Reading a nanobody's contacts with a bacterial RNA methyltransferase

Our target is ribosomal RNA small subunit methyltransferase E, a bacterial enzyme that methylates ribosomal RNA. The binder is a nanobody, and both chains are numbered sequentially from the first residue shown.

Target sequence: MPRFYVPEPRIEKGMLRIEGGEARHIRRVLRLRAGDEIVVFDGSGKEYEGRIVEEGSSSVVIVIRNTLSSIRESPLETTLAQSLLKGEKMDYVIQKATELGVGEIVPFFSSRSVPLLEKSTRLTRHRRWERIAAEASKQCGRGIVPKISPLQDYPEVFEKISPEPLRLIFWEEGGVRLKEVLEEKRGMKRVFFVVGPEGGFSREEIAYAKERGFIPVTLGGRILRSETASVCCLSILQYEWGDIG

Starting nanobody: QVQLVESGGGPVEAGGSLRLSCAASGRTSGIYLFAWFRQAPGKEREFLSVLNWSTGRTSIADSVKGRFTMSRDPAKITVYLQMNGLKPEDTAVYYCAATSDPRNPLPGLPSTYDDWGQGTQVTVSS

Modelled complex:
């Protein structure tokens, strides 16, 4: 069933107008017509079930039959802080973390990550990541598009974290097994999880995180690439306290 | 095959409350959604609420928001519809529905659901 992303929709008298690329997709690619049923989601967790009643040259109008809260969101709130990875690997993490139910992704630099991006490049990358998250949400049926935070320095990642989440940082050199943490902690509702670049974290970076209540963890005996660690950890957390499995 | 049996309907005075139950049996291990619908005489079937079975997350139709709530008992494989502040306009046959198909359902459409109960009559007197 086709789903379409319309952030901040304008709703007048039970009607919702879809414009731009989604309207073109409806009309020209999918060739949907008056009488067809569609779902619009706004990325905040609201979904609108409606029937097409008008196809204009640049827009499509639906009459809303039902407004629902998204029922496909995990009960586990996760924030993934991800150190920048080269090109396609960062895109992959954003896409797969979205599919795995992440609520927020915090991209950051660390001492061993790729070089600091120019200001204009950072904005372009941020918009790209937002598009990837939105498309992944559409494809996997989520009503929420994960928030992509502005690119941060490593110390900034640890500022303004509320006290409630379980705080984890992946570090294969000296972390405890994630399994042991999960056995000790029960029924957690919020997790803030940090994954480093291909080169990992320095001992100074780990000490900084530990001072702020982060538990260094590993997933097993084999060395994992950063993008593997992110997906694997999210999968395990969603299995344990979320909606996977 | 999933079998759904509604109960708890009947006559009630305006302003009163009823709690409907829907017990599921058969091949219940794959159920993804439960929903409540109602149908008044001469009207189309109206969506009321949906529940994601694995998470307990619910959504309630705007027309009954604030008066109706949906809940579950996982041990009994049962969902409930608590109806408060009942009005004569709520008079209808109330149906429980379920689907095991997670692929792009529209929870508010009856065609989403493969399994239906026989319905229970709710009659609200003025």
């Amino acid at each position: 069933m086709p789903r379409f992303y319309v952030p901040e929709p304008r709703i007048e008298k039970g009607m919702l107008r879809i414009e731009g690329g989604e309207a073109r997709h409806i009309r020209r690619v999918l060739r949907l017509r008056a009488g067809d049923e569609i779902v619009v989601f706004d990325g905040s967790g609201k979904e609108y079930e409606g029937r097409i009643v008008e196809e204009g040259s640049s827009s499509v109008v639906i009459v809303i039959r039902n407004t629902l809260s998204s029922i496909r969101e995990s009960p586990l709130e996760t924030t993934l802080a991800q150190s920048l990875l080269k090109g396609e690997k960062m895109d992959y993490v954003i896409q797969k973390a979205t599919e795995l139910g992440v609520g927020e992704i915090v991209p950051f630099f660390s001492s061993r990550s790729v070089p600091l991006l120019e200001k204009s490049t950072r904005l372009t990358r941020h918009r790209r990541w937002e598009r990837i998250a939105a498309e992944a949400s559409k494809q996997c049926g989520r009503g929420i598009v994960p928030k992509i935070s502005p690119l941060q320095d490593y110390p900034e990642v640890f500022e303004k974290i509320s006290p409630e989440p379980l705080r984890l940082i992946f570090w294969e050199e000296g972390g405890v097994r994630l399994k042991e943490v999960l056995e000790e902690k029960r029924g957690m509702k919020r997790v803030f999880f940090v994954v480093g670049p291909e080169g990992g974290f320095s001992r100074e970076e780990i000490a900084y995180a530990k001072e702020r209540g982060f538990i260094p963890v590993t997933l097993g005996g084999r060395i994992l690439r950063s993008e593997t660690a992110s997906v694997c950890c999210l999968s395990i957390l969603q299995y344990e306290w979320g909606d996977i499995g | 095959q999933v079998q759904l049996v509604e109960s708890g309907g009947g006559p009630v005075e305006a302003g009163g409350s009823l709690r409907l139950s829907c017990a599921a049996s058969g091949r219940t291990s794959g159920i993804y959604l439960f929903a409540w619908f109602r149908q008044a005489p001469g009207k189309e079937r109206e969506f009321l609420s949906v529940l994601n079975w694995s998470t307990g997350r619910t959504s309630i139709a705007d027309s009954v928001k604030g008066r109706f709530t949906m809940s579950r008992d996982p041990a009994k494989i049962t969902v409930y519809l608590q109806m408060n502040g009942l009005k004569p306009e709520d008079t209808a046959v109330y149906y429980c529905a379920a689907t095991s198909d997670p692929r792009n359902p529209l929870p508010g459409l009856p065609s989403t659901y493969d399994d239906w109960g026989q319905g229970t009559q709710v009659t609200v007197s003025s």

Every structure and every binding outcome I describe today is computed; none has been measured.

Let's look at the site. On the target, the nanobody covers strand residues Glu37 to Val39, Glu49 and Arg65 to Ser69, then a loop from Ser70 to Ser74, with Met1 close by. On the binder, CDR2 lies over the loop: Val50 packs on Ile71, Arg57 packs on Ile71 and Glu73, and Ser59 sits against Leu68 and Ser69. CDR3 reaches the strands, where Leu106 touches Met1, Val39 and Glu49. The starting nanobody is our first current lead, and each design is compared with the lead of its moment.

1. In this binder, p.Asn52His is predicted to reduce binding. Residue 52 is in CDR2, facing the target's loop. The Asn side chain hydrogen-bonds to the backbone of the target's Ile71. His gives that up and packs on Ile71 instead, while the binder's Pro105 picks up contact with Met1. Perhaps the new packing does not repay the lost hydrogen bond. The current lead keeps Asn52.

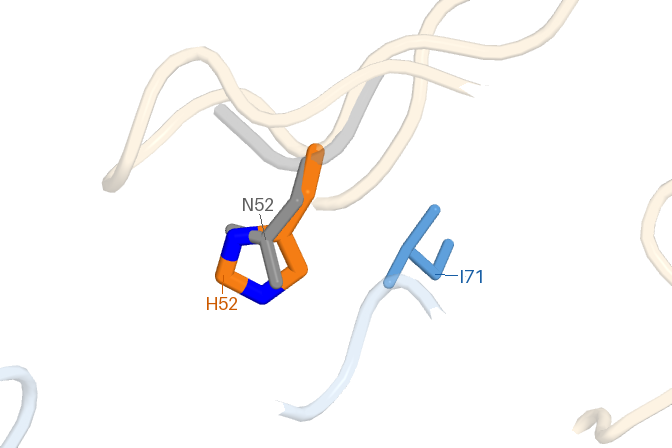
Close-up of p.Asn52His, with the old side chain in gray, the new one in orange and the target's Ile71 in blue. Throughout, dashed lines are the polar contacts of just the one model drawn; the text follows the consensus of the predictions, so the two can differ.

2. Predicted change in binding for p.Leu106Phe: an increase. This is the CDR3 residue over the strands. Leu106 packs on the target's Met1, Val39 and Glu49; Phe106 leaves Met1 but covers Glu37, Ile38, Val39 and Glu49. A larger, nonpolar aromatic ring probably suits this partly greasy surface. The binder's Asn104 also gains a backbone hydrogen bond to Arg72. Phe106 goes into the current lead.

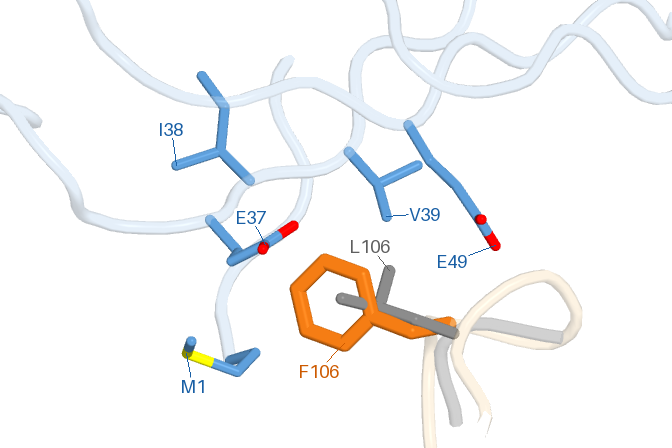
Close-up of p.Leu106Phe, with the target's Met1, Glu37, Ile38, Val39 and Glu49.

3. Compared with the current lead, the binder carrying p.Gly108Ser shows a predicted loss of affinity for the target. Gly108, in CDR3, makes backbone hydrogen bonds to the target's Glu49 and Asn66. Ser108 keeps only Glu49, now through its side chain. Nearby, Phe47 lets go of Asn66, Pro107 of Leu68 and Asn104 of Arg72, although the binder's Asp62 and Lys65 gain hydrogen bonds to the backbone of Thr67. The likely reading is that the losses outweigh the gains. Gly108 stays.

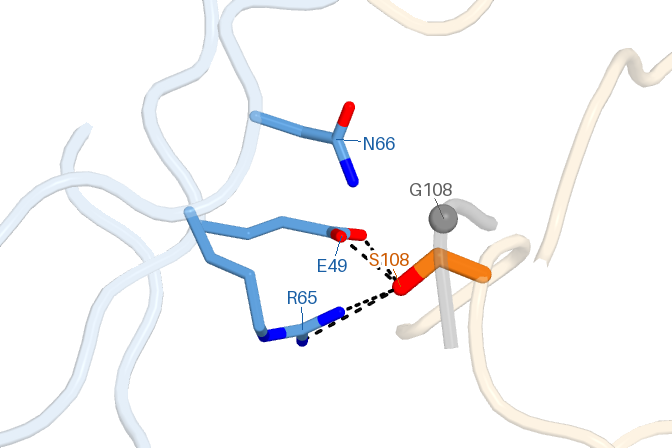
Close-up of p.Gly108Ser, with the target's Glu49, Arg65 and Asn66.

4. Swap in p.Ser59Tyr and the binder ends up, by prediction, much weaker. Ser59, in CDR2, is small: it packs on the target's Leu68 and Ser69 and hydrogen-bonds to the backbone of Ser69. With Tyr59 the model finds no placement it can trust, so there are no new contacts to read. Tyr is far bulkier, and it may simply not fit where Ser does. Ser59 stays.

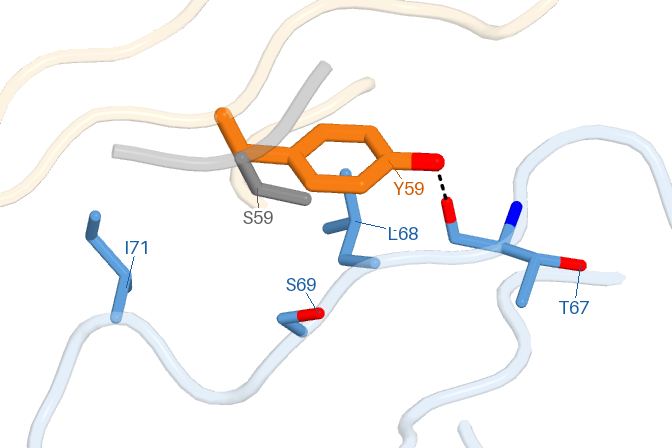
Close-up of p.Ser59Tyr, with the target's Thr67, Leu68, Ser69 and Ile71.

5. Should p.Gly108Glu be adopted, the target is expected to be held far more weakly. We are back at Gly108, with its backbone hydrogen bonds to Glu49 and Asn66. Again the modelled complex gives no dependable placement for the new residue. One plausible cause is charge, since this replacement brings a negative side chain towards the target's negative Glu49. The current lead is unchanged.

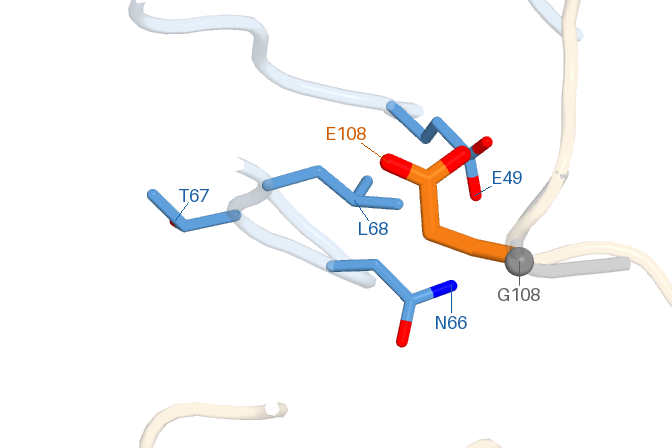
Close-up of p.Gly108Glu, laid onto the earlier design's pose, with the target's Glu49, Asn66, Thr67 and Leu68.

6. Status of p.Leu33Val + p.Phe106Lys + p.Leu109Arg: predicted affinity greatly diminished versus the current lead. Residue 33 is in CDR1, the other two in CDR3. Val33 nearly loses the packing that Leu33 had on Ile71. Lys106 touches Met1 and Val39, but no longer Glu37, Ile38 or Glu49. Arg109 still packs on Glu37 and adds a salt bridge to it. That new charge pairing evidently does not rescue the design, and the three replacements cannot be judged separately. None is kept.

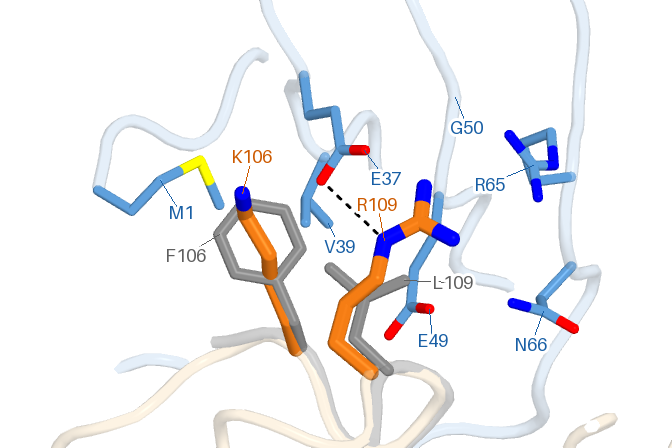
Close-up of p.Phe106Lys and p.Leu109Arg, with the target's Met1, Glu37, Val39, Glu49, Gly50, Arg65 and Asn66.

7. In this binder, p.Pro102Leu + p.Arg103Gly + p.Phe106Trp is predicted to reduce binding severely. All three sit in CDR3. Leu102 keeps the backbone hydrogen bond to the target's Arg72, and Gly103 drops what was only a marginal contact with that residue. Trp106 reaches Met1 and Pro2 and still covers Glu37, Ile38 and Val39, but misses Glu49. Elsewhere, Arg57 loses its hydrogen bond to the backbone of Ser74, and Gly108 its bond to Asn66. These changes look modest beside so large a drop, so the contacts explain it only in part, and no single replacement can be blamed. The lead stands.

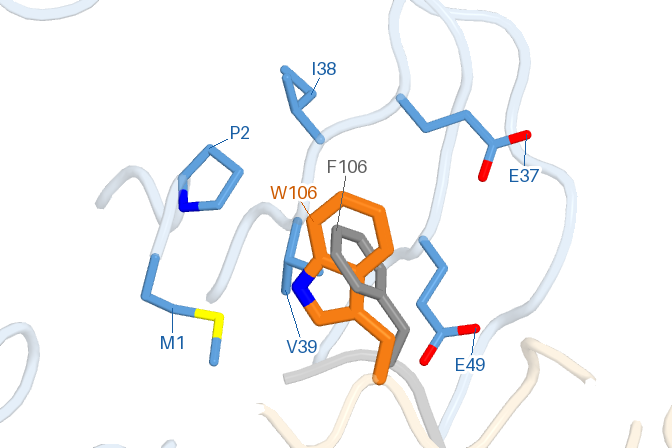
Close-up of p.Phe106Trp, with the target's Met1, Pro2, Glu37, Ile38, Val39 and Glu49.

8. Predicted change in binding for p.Phe106Asn: a decrease. Here position 106 is tested alone. Phe106 covers Glu37, Ile38, Val39 and Glu49, whereas Asn106 manages only Met1 and Val39. The same two bonds, Arg57 to Ser74 and Gly108 to Asn66, disappear again. A short polar side chain probably covers too little of this surface. Phe106 remains.

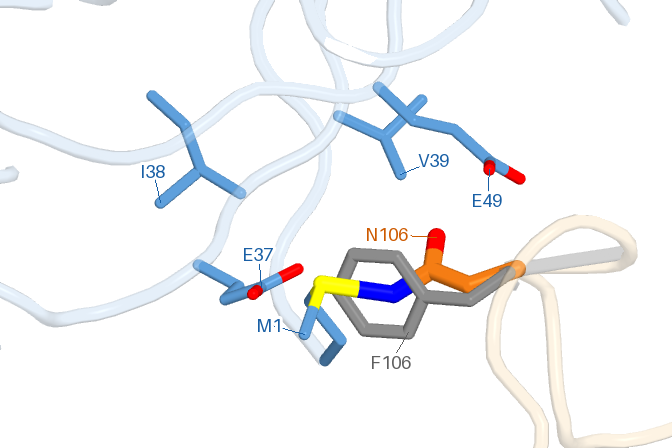
Close-up of p.Phe106Asn, with the target's Met1, Glu37, Ile38, Val39 and Glu49.

9. Compared with the current lead, the binder carrying p.Asn104Leu + p.Pro107Leu + p.Gly108Ser shows a predicted gain in affinity for the target. Leu104 keeps the backbone hydrogen bond to Arg72. Leu107 still packs on Leu68 and Ile71, and adds a backbone hydrogen bond to Glu49. Ser108 now bonds to Glu49 through its backbone, and to Glu49, Arg65 and Asn66 through its side chain. There are costs: Leu33 leaves Ile71, Phe47 leaves Asn66, and Leu109 trades Glu37 for Arg65. Ser108 alone lowered predicted binding earlier, so its value seems to depend on its company, though we cannot say which partner matters. All three replacements join the current lead.

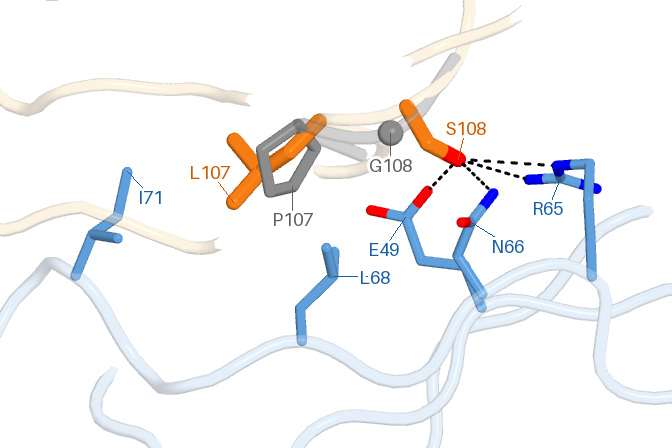
Close-up of p.Gly108Ser and p.Pro107Leu, with the target's Glu49, Arg65, Asn66, Leu68 and Ile71.

10. Swap in p.Thr58Ser and the binder ends up, by prediction, binding about as well as the current lead. Thr58, in CDR2, only grazes the target's Ser69 and Ile71, and Ser58 does the same. Phe106 loses a contact with Pro2, with no visible effect on the outcome. A small polar residue replaces another at the margin, so little change is unsurprising. The lead keeps Thr58.

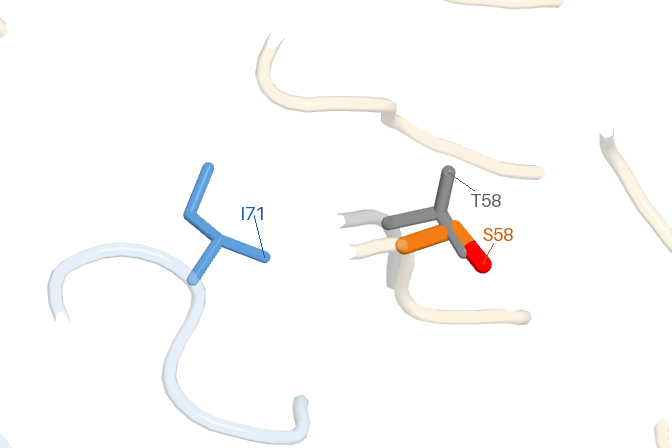
Close-up of p.Thr58Ser, with the target's Ile71.

11. Should p.Pro102Arg be adopted, the target is expected to be held more tightly. Pro102, in CDR3, makes a backbone hydrogen bond to the target's Arg72. Arg102 loses it and finds no lasting contact of its own. The one gain is next door, where Leu104 now packs on Cys140. That seems thin support for the improvement, so the contacts leave it largely unexplained. Arg102 is carried forward.

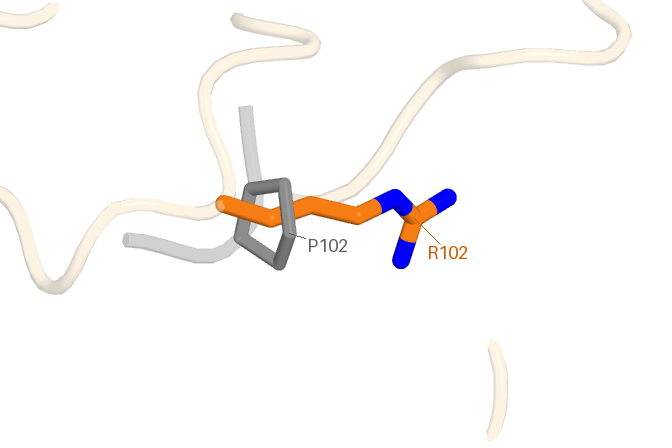
Close-up of p.Pro102Arg, where no target residue is close enough to be drawn.

12. Status of p.Ser108Leu: predicted affinity diminished versus the current lead. Leu108 keeps the backbone hydrogen bond to Glu49 and packs on Glu49, Arg65, Asn66 and Leu68. What goes is the set of side-chain hydrogen bonds to Glu49, Arg65 and Asn66. Tyr32 and Leu33 gain packing on the loop, yet the balance is still unfavorable. In this polar corner, a greasy side chain probably cannot replace those bonds. Ser108 stays.

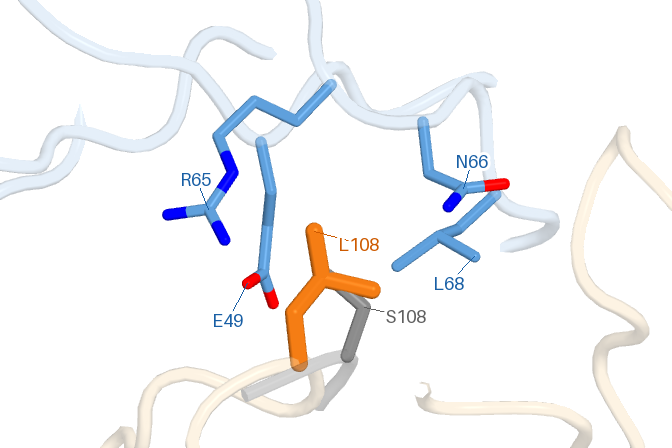
Close-up of p.Ser108Leu, with the target's Glu49, Arg65, Asn66 and Leu68.

13. In this binder, p.Asn52Leu is predicted to boost binding. In the current lead, Asn52 both packs on Ile71 and hydrogen-bonds to its backbone. Leu52 loses the hydrogen bond but packs on Ile71 and Arg72 together, and Arg57 drops its bond to Ser74. The wider nonpolar packing probably more than pays for the lost bonds, which His52 did not manage. Leu52 enters the current lead.

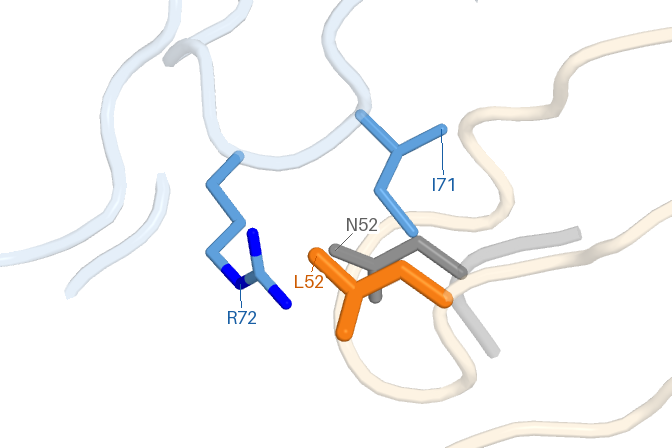
Close-up of p.Asn52Leu, with the target's Ile71 and Arg72.

14. Predicted change in binding for p.Leu52Arg: a decrease. On contacts alone, Arg52 looks rich: it packs on Ile71, Arg72 and Asp243, hydrogen-bonds to the backbone of Ile71 and Arg72, and forms a salt bridge with Asp243. Yet it also sets a positive charge beside the target's positive Arg72, which may offset those gains. Leu52 stays.

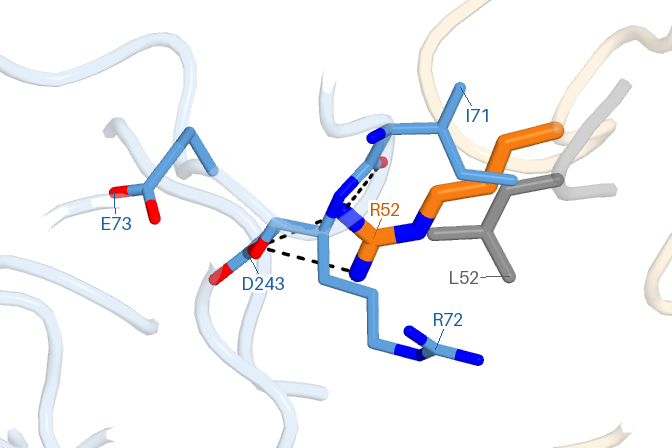
Close-up of p.Leu52Arg, with the target's Ile71, Arg72, Glu73 and Asp243.

15. Compared with the current lead, the binder carrying p.Leu52Pro + p.Leu104Val + p.Leu109Gly shows a large predicted loss of affinity for the target. Leu52 packs on Ile71 and Arg72, Leu104 on Arg72, Cys140 and Gly141, and Leu109 on Glu37 and Arg65. All three replacements shrink the nonpolar side chain, which probably weakens that packing. The model offers no reliable placement for the variant, so its contacts cannot be read, nor the blame divided. The lead is unchanged.

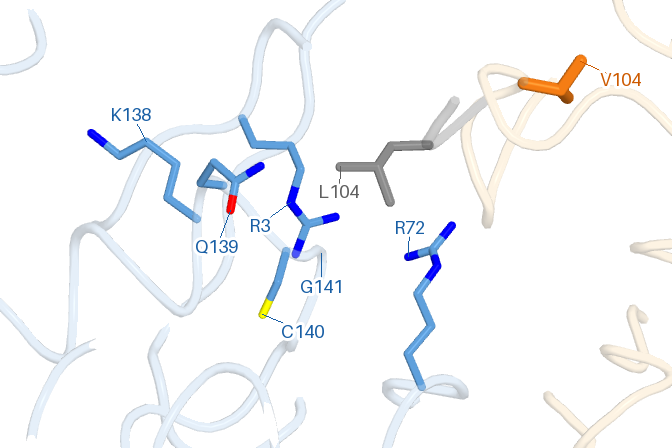
Close-up of p.Leu104Val, laid onto the earlier design's pose, with the target's Arg3, Arg72, Lys138, Gln139, Cys140 and Gly141.

The overall best is therefore the lead carrying Leu52, Arg102, Leu104, Phe106, Leu107 and Ser108, and it is predicted to bind far more strongly than the starting nanobody.

Final nanobody: QVQLVESGGGPVEAGGSLRLSCAASGRTSGIYLFAWFRQAPGKEREFLSVLLWSTGRTSIADSVKGRFTMSRDPAKITVYLQMNGLKPEDTAVYYCAATSDRRLPFLSLPSTYDDWGQGTQVTVSS

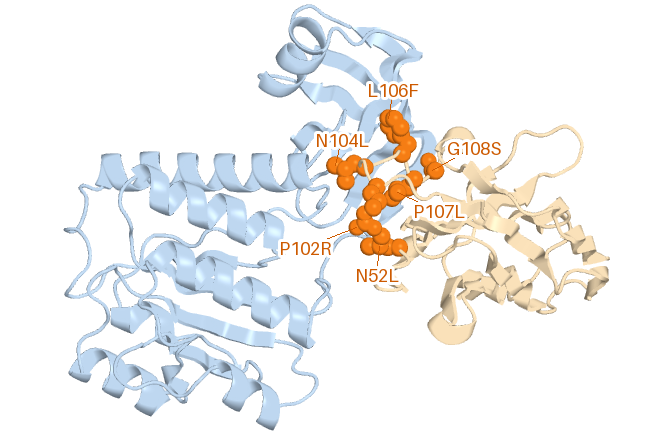
The whole final complex, with the target in pale blue, the binder in pale orange, and the side chains that differ from the start as orange spheres.

So, what does this target want from a binder? The predictions favor a nonpolar side chain at 52, over Ile71 and Arg72: Leu does better than Asn, while His and Arg fall short in their tests. At 106, over Glu37 to Val39 and Glu49, they favor Phe. Leu and Asn are predicted to be weaker there, and Lys and Trp appear only in losing combinations. At 108, near Glu49, Arg65 and Asn66, Ser works alongside Leu104 and Leu107, but not in the earlier setting; Glu and Leu are best avoided. Position 59 favors a small Ser over Tyr. Leu at 104, 107 and 109 fits the final interface, though none of these was tested alone. Arg102 is predicted to help, for reasons the contacts do not show. The broader lesson the predictions favor is to match nonpolar surface with well-fitting nonpolar side chains, keep hydrogen bonds in the polar corner, and not assume that an added salt bridge will improve predicted affinity.